# Tuning a helical minibinder against a helix-turn-helix domain

The surface this minibinder covered, on a helix-turn-helix DNA binding domain protein, was a patch of aromatic and aliphatic side chains bordered by loops and charged residues. The 74-residue binder laid its second helix across the patch and added contacts from its first.

Target sequence: MPTMTAVATNSPLPTHAKKLTAGQVAELFGVRVETVRRWADAGKIPCTRTLGGDRRFDPAMVQRILHEAAAA

Starting binder: SLLEEKRERILARLEELIKLGNAQNRKVREAEEAGDEEATAEHKETANIIGLIYEDNVDQLAELEEELAEEEEQ

Predicted structure:
């Protein structure tokens, strides 16, 4: 079931693959990646960090924006 | 030119972001009046993020305008 389980297949590493990186968010929003990092550091958007310190973002937030843009 | 085409894309995106922000602010207000706390919080988060995207595109436009001005002075 690639639509349901394609995201259940994670990277072979012990990290969780369902969240977005800052680069992915930036591309989807049409902004620079450093802007996304600034937003996260300022607390303007929520993020979590991996053990390596990389920022991860909830795709639900991004999907809502894209859904509203498509509906407009 | 490629820079001029990018300028037009940013301008079009800014126009769409204004419309989207206005629509989202109406959704916030409607959810507040309905007493729907979850929808209110969700729409407010969406409106806030739309505003952040708008501000970054204004910055992108300003940087692009500087590049265009430099091209004209060559």
């Amino acid at each position: 079931m690639p639509t349901m389980t394609a995201v259940a297949t994670n990277s072979p590493l012990p990290t969780h693959a369902k969240k977005l990186t800052a680069g992915q968010v930036a591309e989807l929003f049409g902004v620079r990646v450093e802007t996304v990092r600034r937003w996260a550091d300022a607390g303007k958007i929520p993020c979590t960090r991996t053990l390596g310190g990389d920022r991860r973002f909830d795709p639900a937030m991004v999907q809502r924006i894209l859904h509203e843009a498509a509906a407009a | 030119s490629l820079l001029e085409e990018k300028r037009e894309r940013i301008l079009a995106r800014l126009e769409e972001l204004i419309k989207l922000g206005n629509a989202q602010n109406r959704k916030v207000r409607e959810a507040e009046e309905a007493g729907d706390e979850e929808a209110t919080a969700e729409h407010k988060e969406t409106a806030n993020i739309i505003g952040l995207i708008y501000e970054d595109n204004v910055d992108q436009l300003a940087e692009l305008e500087e590049e265009l001005a430099e091209e004209e002075e060559q």

Every structure and outcome here reflects a computed view of the interface, and none was measured in a lab. Each round made substitutions in the current lead, the best design up to that point. Target residues are labelled as such, and all others belong to the binder.

## Round 1

After R13V, K27M, E42D and L52G, the binder showed a large loss in predicted affinity. R13 had hydrogen bonded to the backbone of target G30, K27 and E42 had formed salt bridges with target E68 and R64, and L52 had rested on target W39 and K44. The variant could not be placed reliably. Glycine removes packing surface and destabilizes helices, making it one plausible culprit.

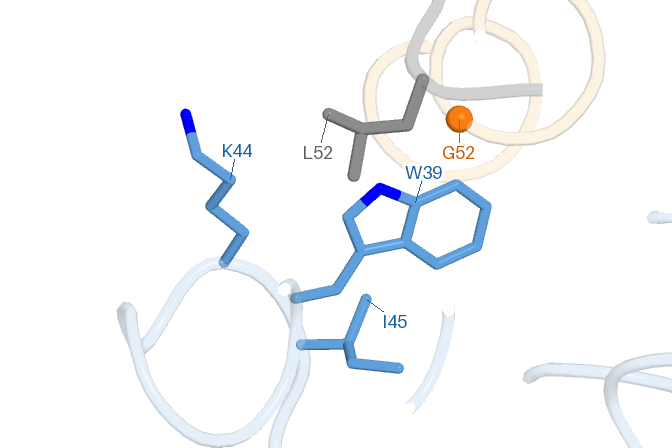
L52G, with the variant laid onto the earlier pose, showing the old side chain in gray, the new residue in orange and target W39, K44 and I45 in blue. Dashes in these pictures mark polar contacts in a single prediction; the text counts only contacts that most of the models share.

## Round 2

The call for Q24K, E42D, L52D and Q60Y was that predicted binding went sharply down. Q24 had touched target E68, and Q60 had bonded to the backbone of target G30. No dependable pose emerged, though a charged aspartate seemed a poor replacement for leucine against the ring of target W39.

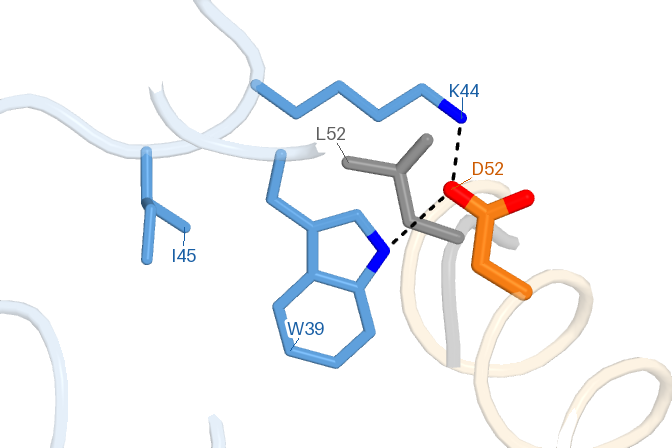
L52D beside target W39, K44 and I45.

## Round 3

R13L, T46M and I53M, placed in the current lead, shifted modelled binding very unfavorably. L13 traded a backbone hydrogen bond for contact with target M4, M46 spread across target R64, I65 and E68, and M53 touched target M4 and F29. Meanwhile Q24 left target E68, and E45 lost its salt bridge to target R64. The added nonpolar contact apparently did not compensate.

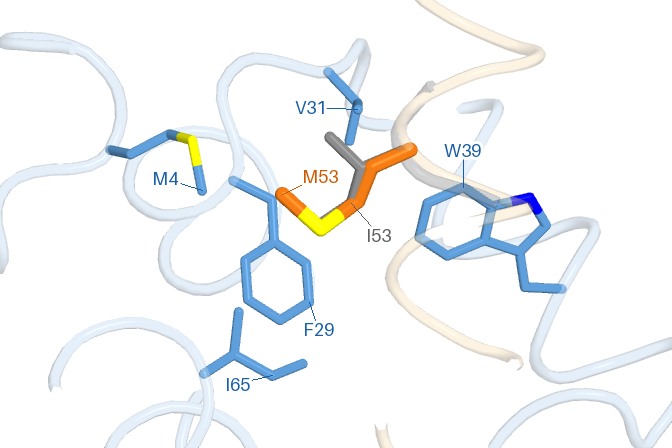
I53M among target M4, F29, V31, W39 and I65.

## Round 4

With E16R and E45F made, binding was predicted to be better. Position 16 had no lasting target contact before or after. Position 45 exchanged its salt bridge with target R64 for packing against target M61, which I49 stopped touching. An aromatic ring suits methionine and may have helped, as may new bonds from Q24 to target E68 and from D59 to target R32. Both substitutions were carried forward.

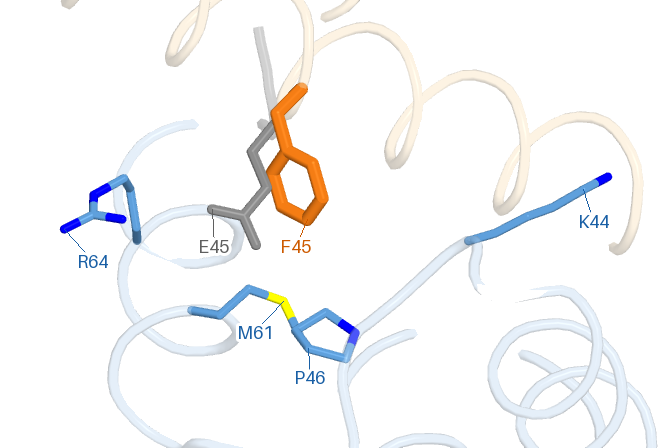
E45F near target K44, P46, M61 and R64.

## Round 5

What I53V and E63A did to predicted binding was weaken it greatly. V53 still met target F29 and V31, although with one carbon fewer to fill the space. A63 gave up the salt bridge to target R32, and Q24 lost its hydrogen bond to target E68. Looser packing, the missing charge or both could have been responsible.

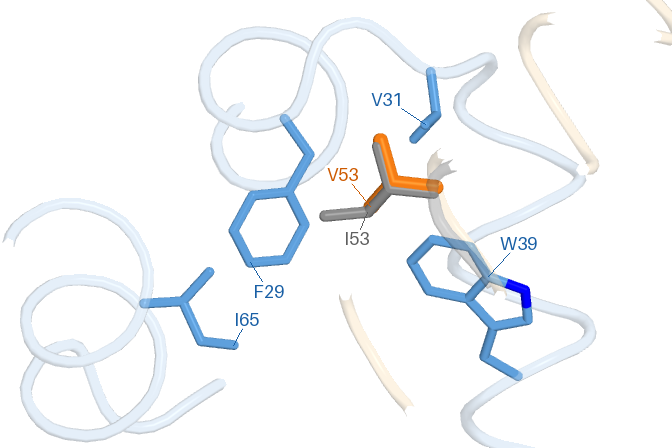
I53V facing target F29, V31, W39 and I65.

## Round 6

After L52F and D59Y, computed affinity fell below that of the current lead. F52 kept leucine's partners, target W39 and K44, whereas Y59 only grazed target R32, where aspartate had made a salt bridge. The lost charge pair was the more visible cost.

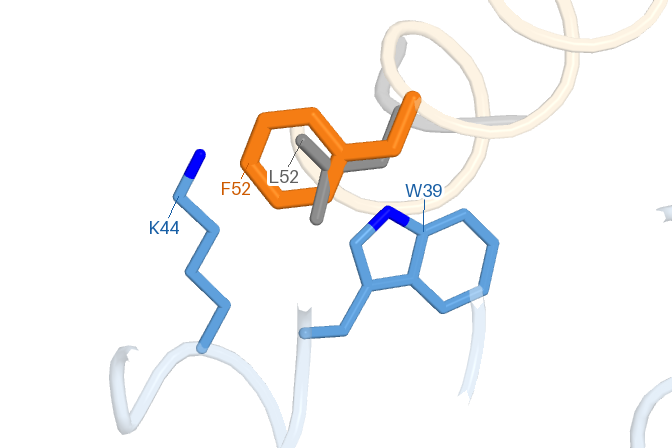
L52F against target W39 and K44.

## Round 7

For I49A and E63D, the prediction was that binding went far down. I49 had reached target F29, I45 and I65, but alanine reached only the last. D63 kept the salt bridge to target R32, while Q24 lost its hydrogen bond. An underfilled hydrophobic center was a likely explanation.

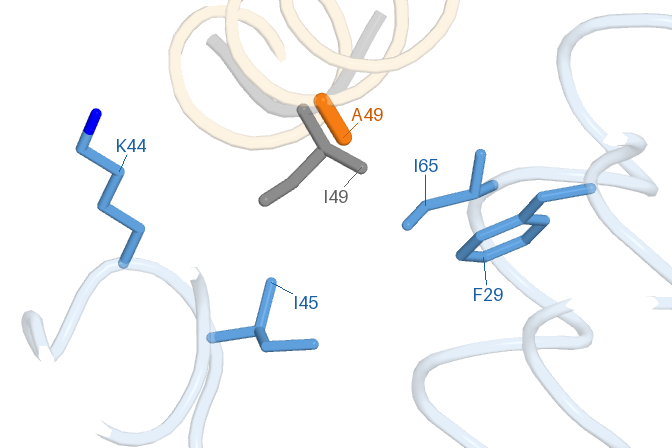
I49A with target F29, K44, I45 and I65.

## Round 8

Putting I49M and D56H into the current lead moved predicted binding strongly for the worse. D56 had lain against target V31 and T35, hydrogen bonded to target T35 and the backbone of target R32, and paired with that arginine's charge. Histidine would struggle to reproduce this network, but without a trustworthy pose its effect could not be separated from the methionine's.

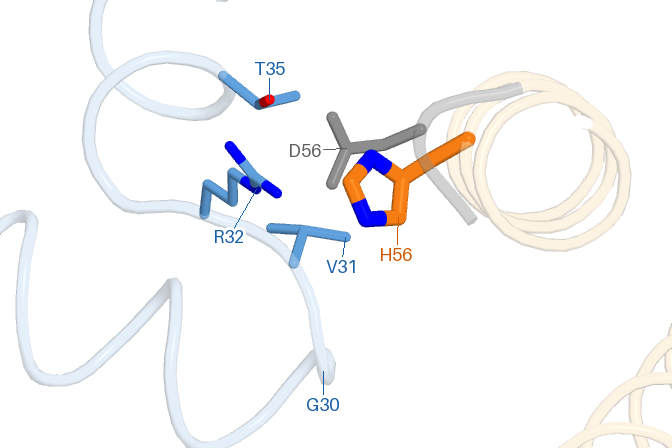
D56H near target G30, V31, R32 and T35.

## Round 9

With E42K, I49L and D56E, binding was expected to be poorer. K42 lost the salt bridge to target R64, and L49 no longer reached target I45. The longer E56 kept its bond to target T35 but paired with target R38 instead of R32, which D59 also released. Even conservative substitutions appeared to disturb the fit.

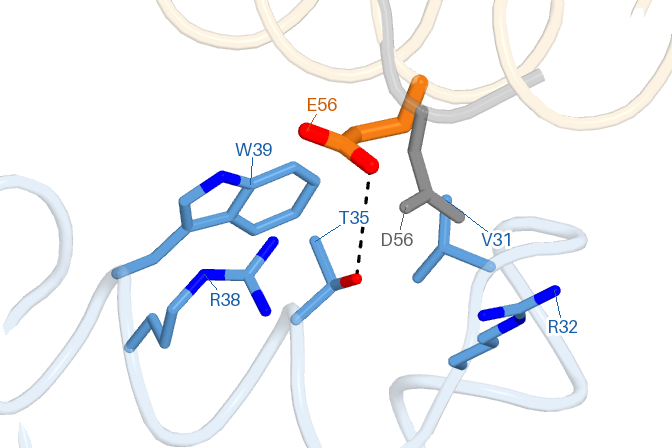
D56E among target V31, R32, T35, R38 and W39.

## Round 10

The modelled effect of R13I, Q24Y, T46N and I53V was to weaken binding severely. The side chains that had hydrogen bonded to target G30 and E68 were replaced, and the one over target F29 and V31 shrank. T46 had made only marginal contact. The resulting complex was too uncertain to single out a cause.

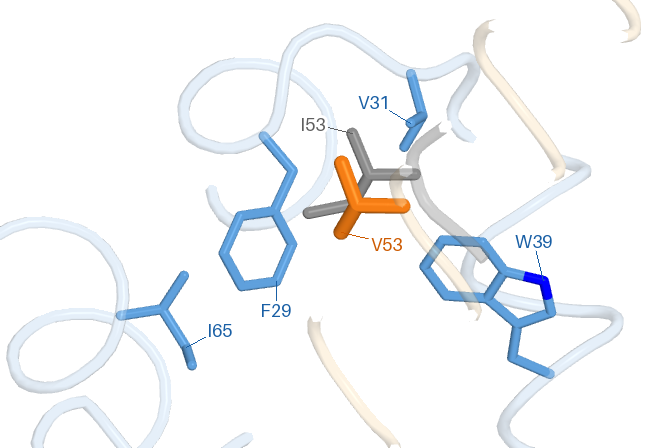
I53V alongside target F29, V31, W39 and I65.

## Round 11

After K19R, E42Q, T46Q and D59E, the binder gained predicted affinity. Q46 settled against target I65, which threonine had only brushed. Q42 stayed on target R64 without the salt bridge, E59 preserved the pairing with target R32, and position 19 remained out of contact. Glutamine's longer reach at 46 may have helped, though it was not tested alone. All four joined the current lead.

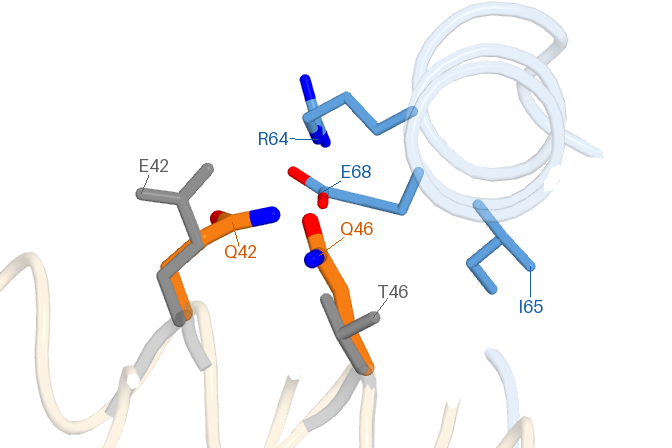
T46Q and E42Q beside target R64, I65 and E68.

## Round 12

The computed call for E15A, Q42M, I50L and E63D was that binding went down. M42 let go of target R64, and Q24 stopped packing against target E68. Little else changed: position 15 stayed off the target, L50 skimmed target I65 as isoleucine had, and D63 still paired with target R32. The two lost contacts may have accounted for the drop.

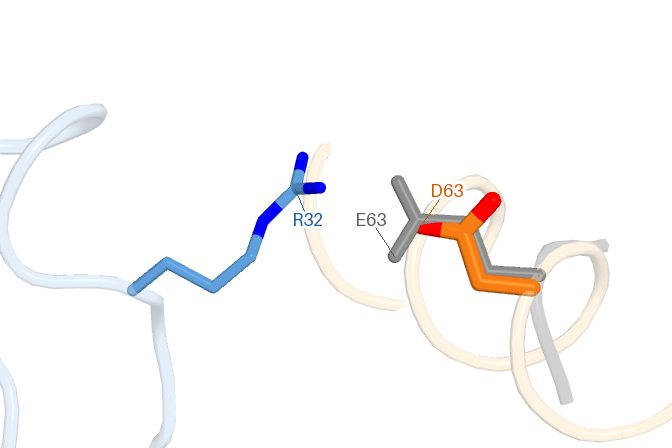
E63D next to target R32.

## Round 13

R13K, L20W and I49V shifted predicted binding very unfavorably. K13 bonded to the backbone of target F29 and G30, and W20 added target I65 to leucine's contacts, but V49 fell short of target I45. That loss echoed the alanine and leucine variants at 49, although the bulky tryptophan could also have contributed.

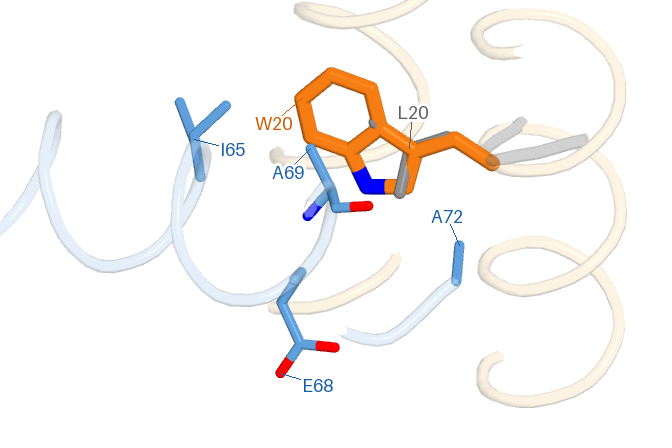
L20W with target I65, E68, A69 and A72.

## Round 14

With L2M, Q24E and I50L made, binding was predicted to be comparable. Position 2 stayed off the target, E24 left the like-charged target E68, and L50 packed against target I65. The pose shifted, breaking the K27 salt bridge to target E68 while bringing Q46 onto target R64 and I53 onto target W39. Gains and losses seemed to cancel, and the current lead stayed.

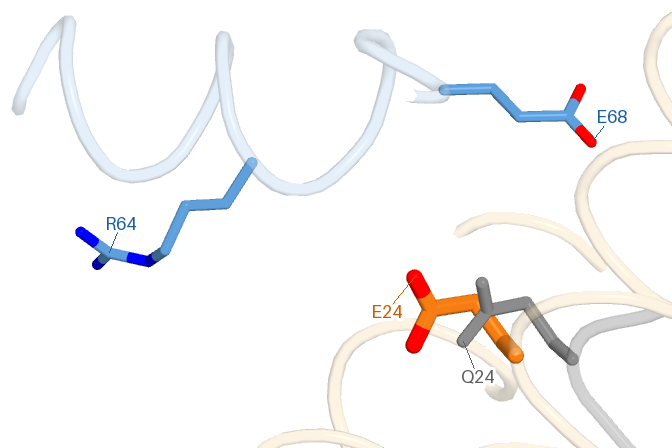
Q24E near target R64 and E68.

## Round 15

What K27L, Q42S, E59D and Q60F did to computed binding was weaken it greatly. Positions 27, 42 and 59 lost their respective partners, target E68, R64 and R32. F60 had no side-chain donor to replace glutamine's hydrogen bond to target G30. Stripping so many polar contacts probably loosened the center too, since Q46 and I53 each lost packing.

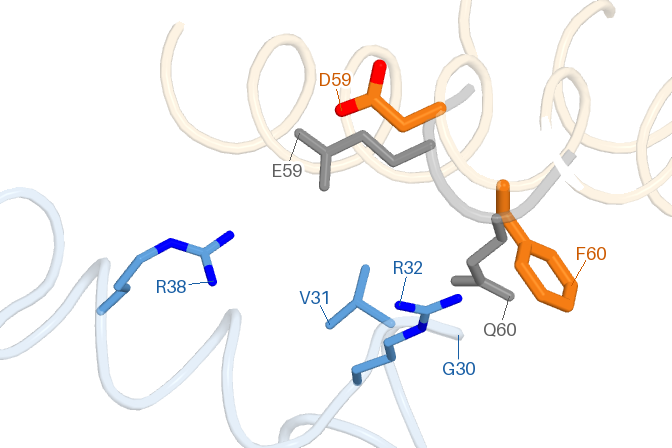
Q60F and E59D by target G30, V31, R32 and R38.

## Round 16

After I49A and I53F, predicted affinity dropped steeply. The two isoleucines had together covered target F29, V31, I45 and I65, and the variant found no convincing placement. A larger ring one helical turn away presumably could not make up for the gap left by alanine.

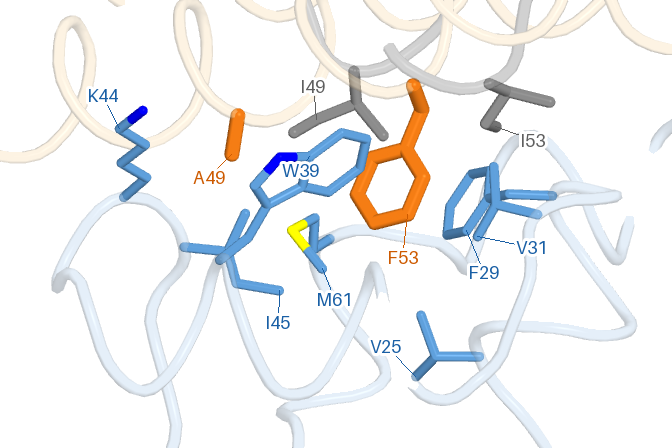
I53F and I49A amid target residues including F29, V31, W39 and I45.

## Round 17

For R9A, L17S and I50L, the prediction was that binding went up. Positions 9 and 17 had no stable target contact before or after, while L50 closed onto target I65. R16 and R19 formed salt bridges with target E68 as Q24 left it, and R16 also bonded to the backbone of target L66. I50L had appeared twice without a gain, so an indirect adjustment of helix 1 may have mattered. All three were carried forward.

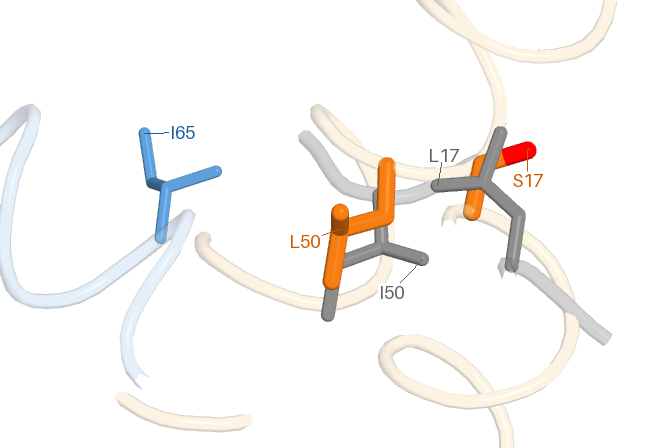
I50L and L17S with target I65.

## Round 18

Q46T and D56E, placed in the current lead, shifted modelled binding far for the worse. Q46 had leaned on target R64 and I65, whereas threonine only grazed target I65 and E68. E56 kept the salt bridge to target R32 but lost the bond to its backbone, as in round 9, suggesting that glutamate was too long. R13 and R16 lost their bonds to the target backbone as well.

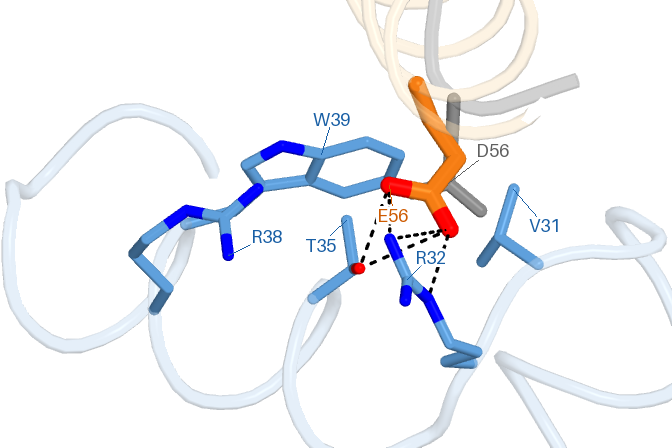
D56E beside target V31, R32, T35, R38 and W39.

## Round 19

With L50I, L52V and E63D, binding was expected to be much poorer. I50 hardly reached target I65, V52 kept target W39 but lost target K44, and D63 no longer held the salt bridge to target R32. R16 and R19 also released target E68. Reduced reach at all three positions was a plausible cause.

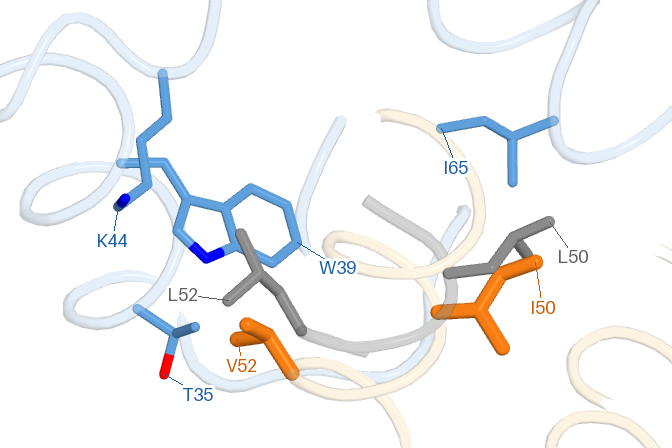
L52V and L50I near target T35, W39, K44 and I65.

## The final design and what this target wants

The best design came from round 17 and carried R9A, E16R, L17S, K19R, E42Q, E45F, T46Q, I50L and D59E. It was predicted to bind far better than the start, with a confidently modelled interface.

Final binder: SLLEEKREAILARLERSIRLGNAQNRKVREAEEAGDEEATAQHKFQANILGLIYEDNVEQLAELEEELAEEEEQ

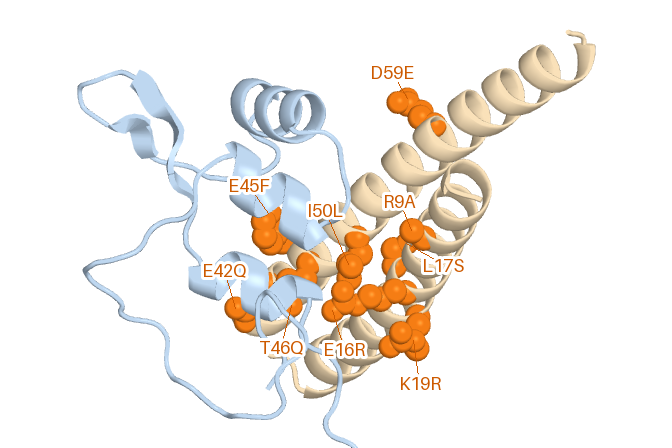
The final complex, with the target in pale blue, the binder in pale orange and side chains that differ from the start as orange spheres.

The predictions favored an aliphatic center on helix 2: I49 and I53 over target F29, V31 and I65, and L52 against target W39 and K44. Around it, the best design placed aromatic F45 on target P46 and M61, with Q46 and L50 reaching target I65.

At the edges, they favored complementary charges and hydrogen bonds to exposed backbone. The short D56 engaged target R32 and T35, the longer E59 and E63 joined it at that arginine, and R16 and R19 met target E68. R13, N57 and Q60 bonded to the backbone of target G30.

Substitutions always came in groups, so individual preferences remained inferences. Still, the predictions argued against replacing the residues at 49, 52, 53 or 56, even with close relatives, and against shortening E63 or swapping the hydrogen bond donors at 13 and 60 for hydrophobic side chains.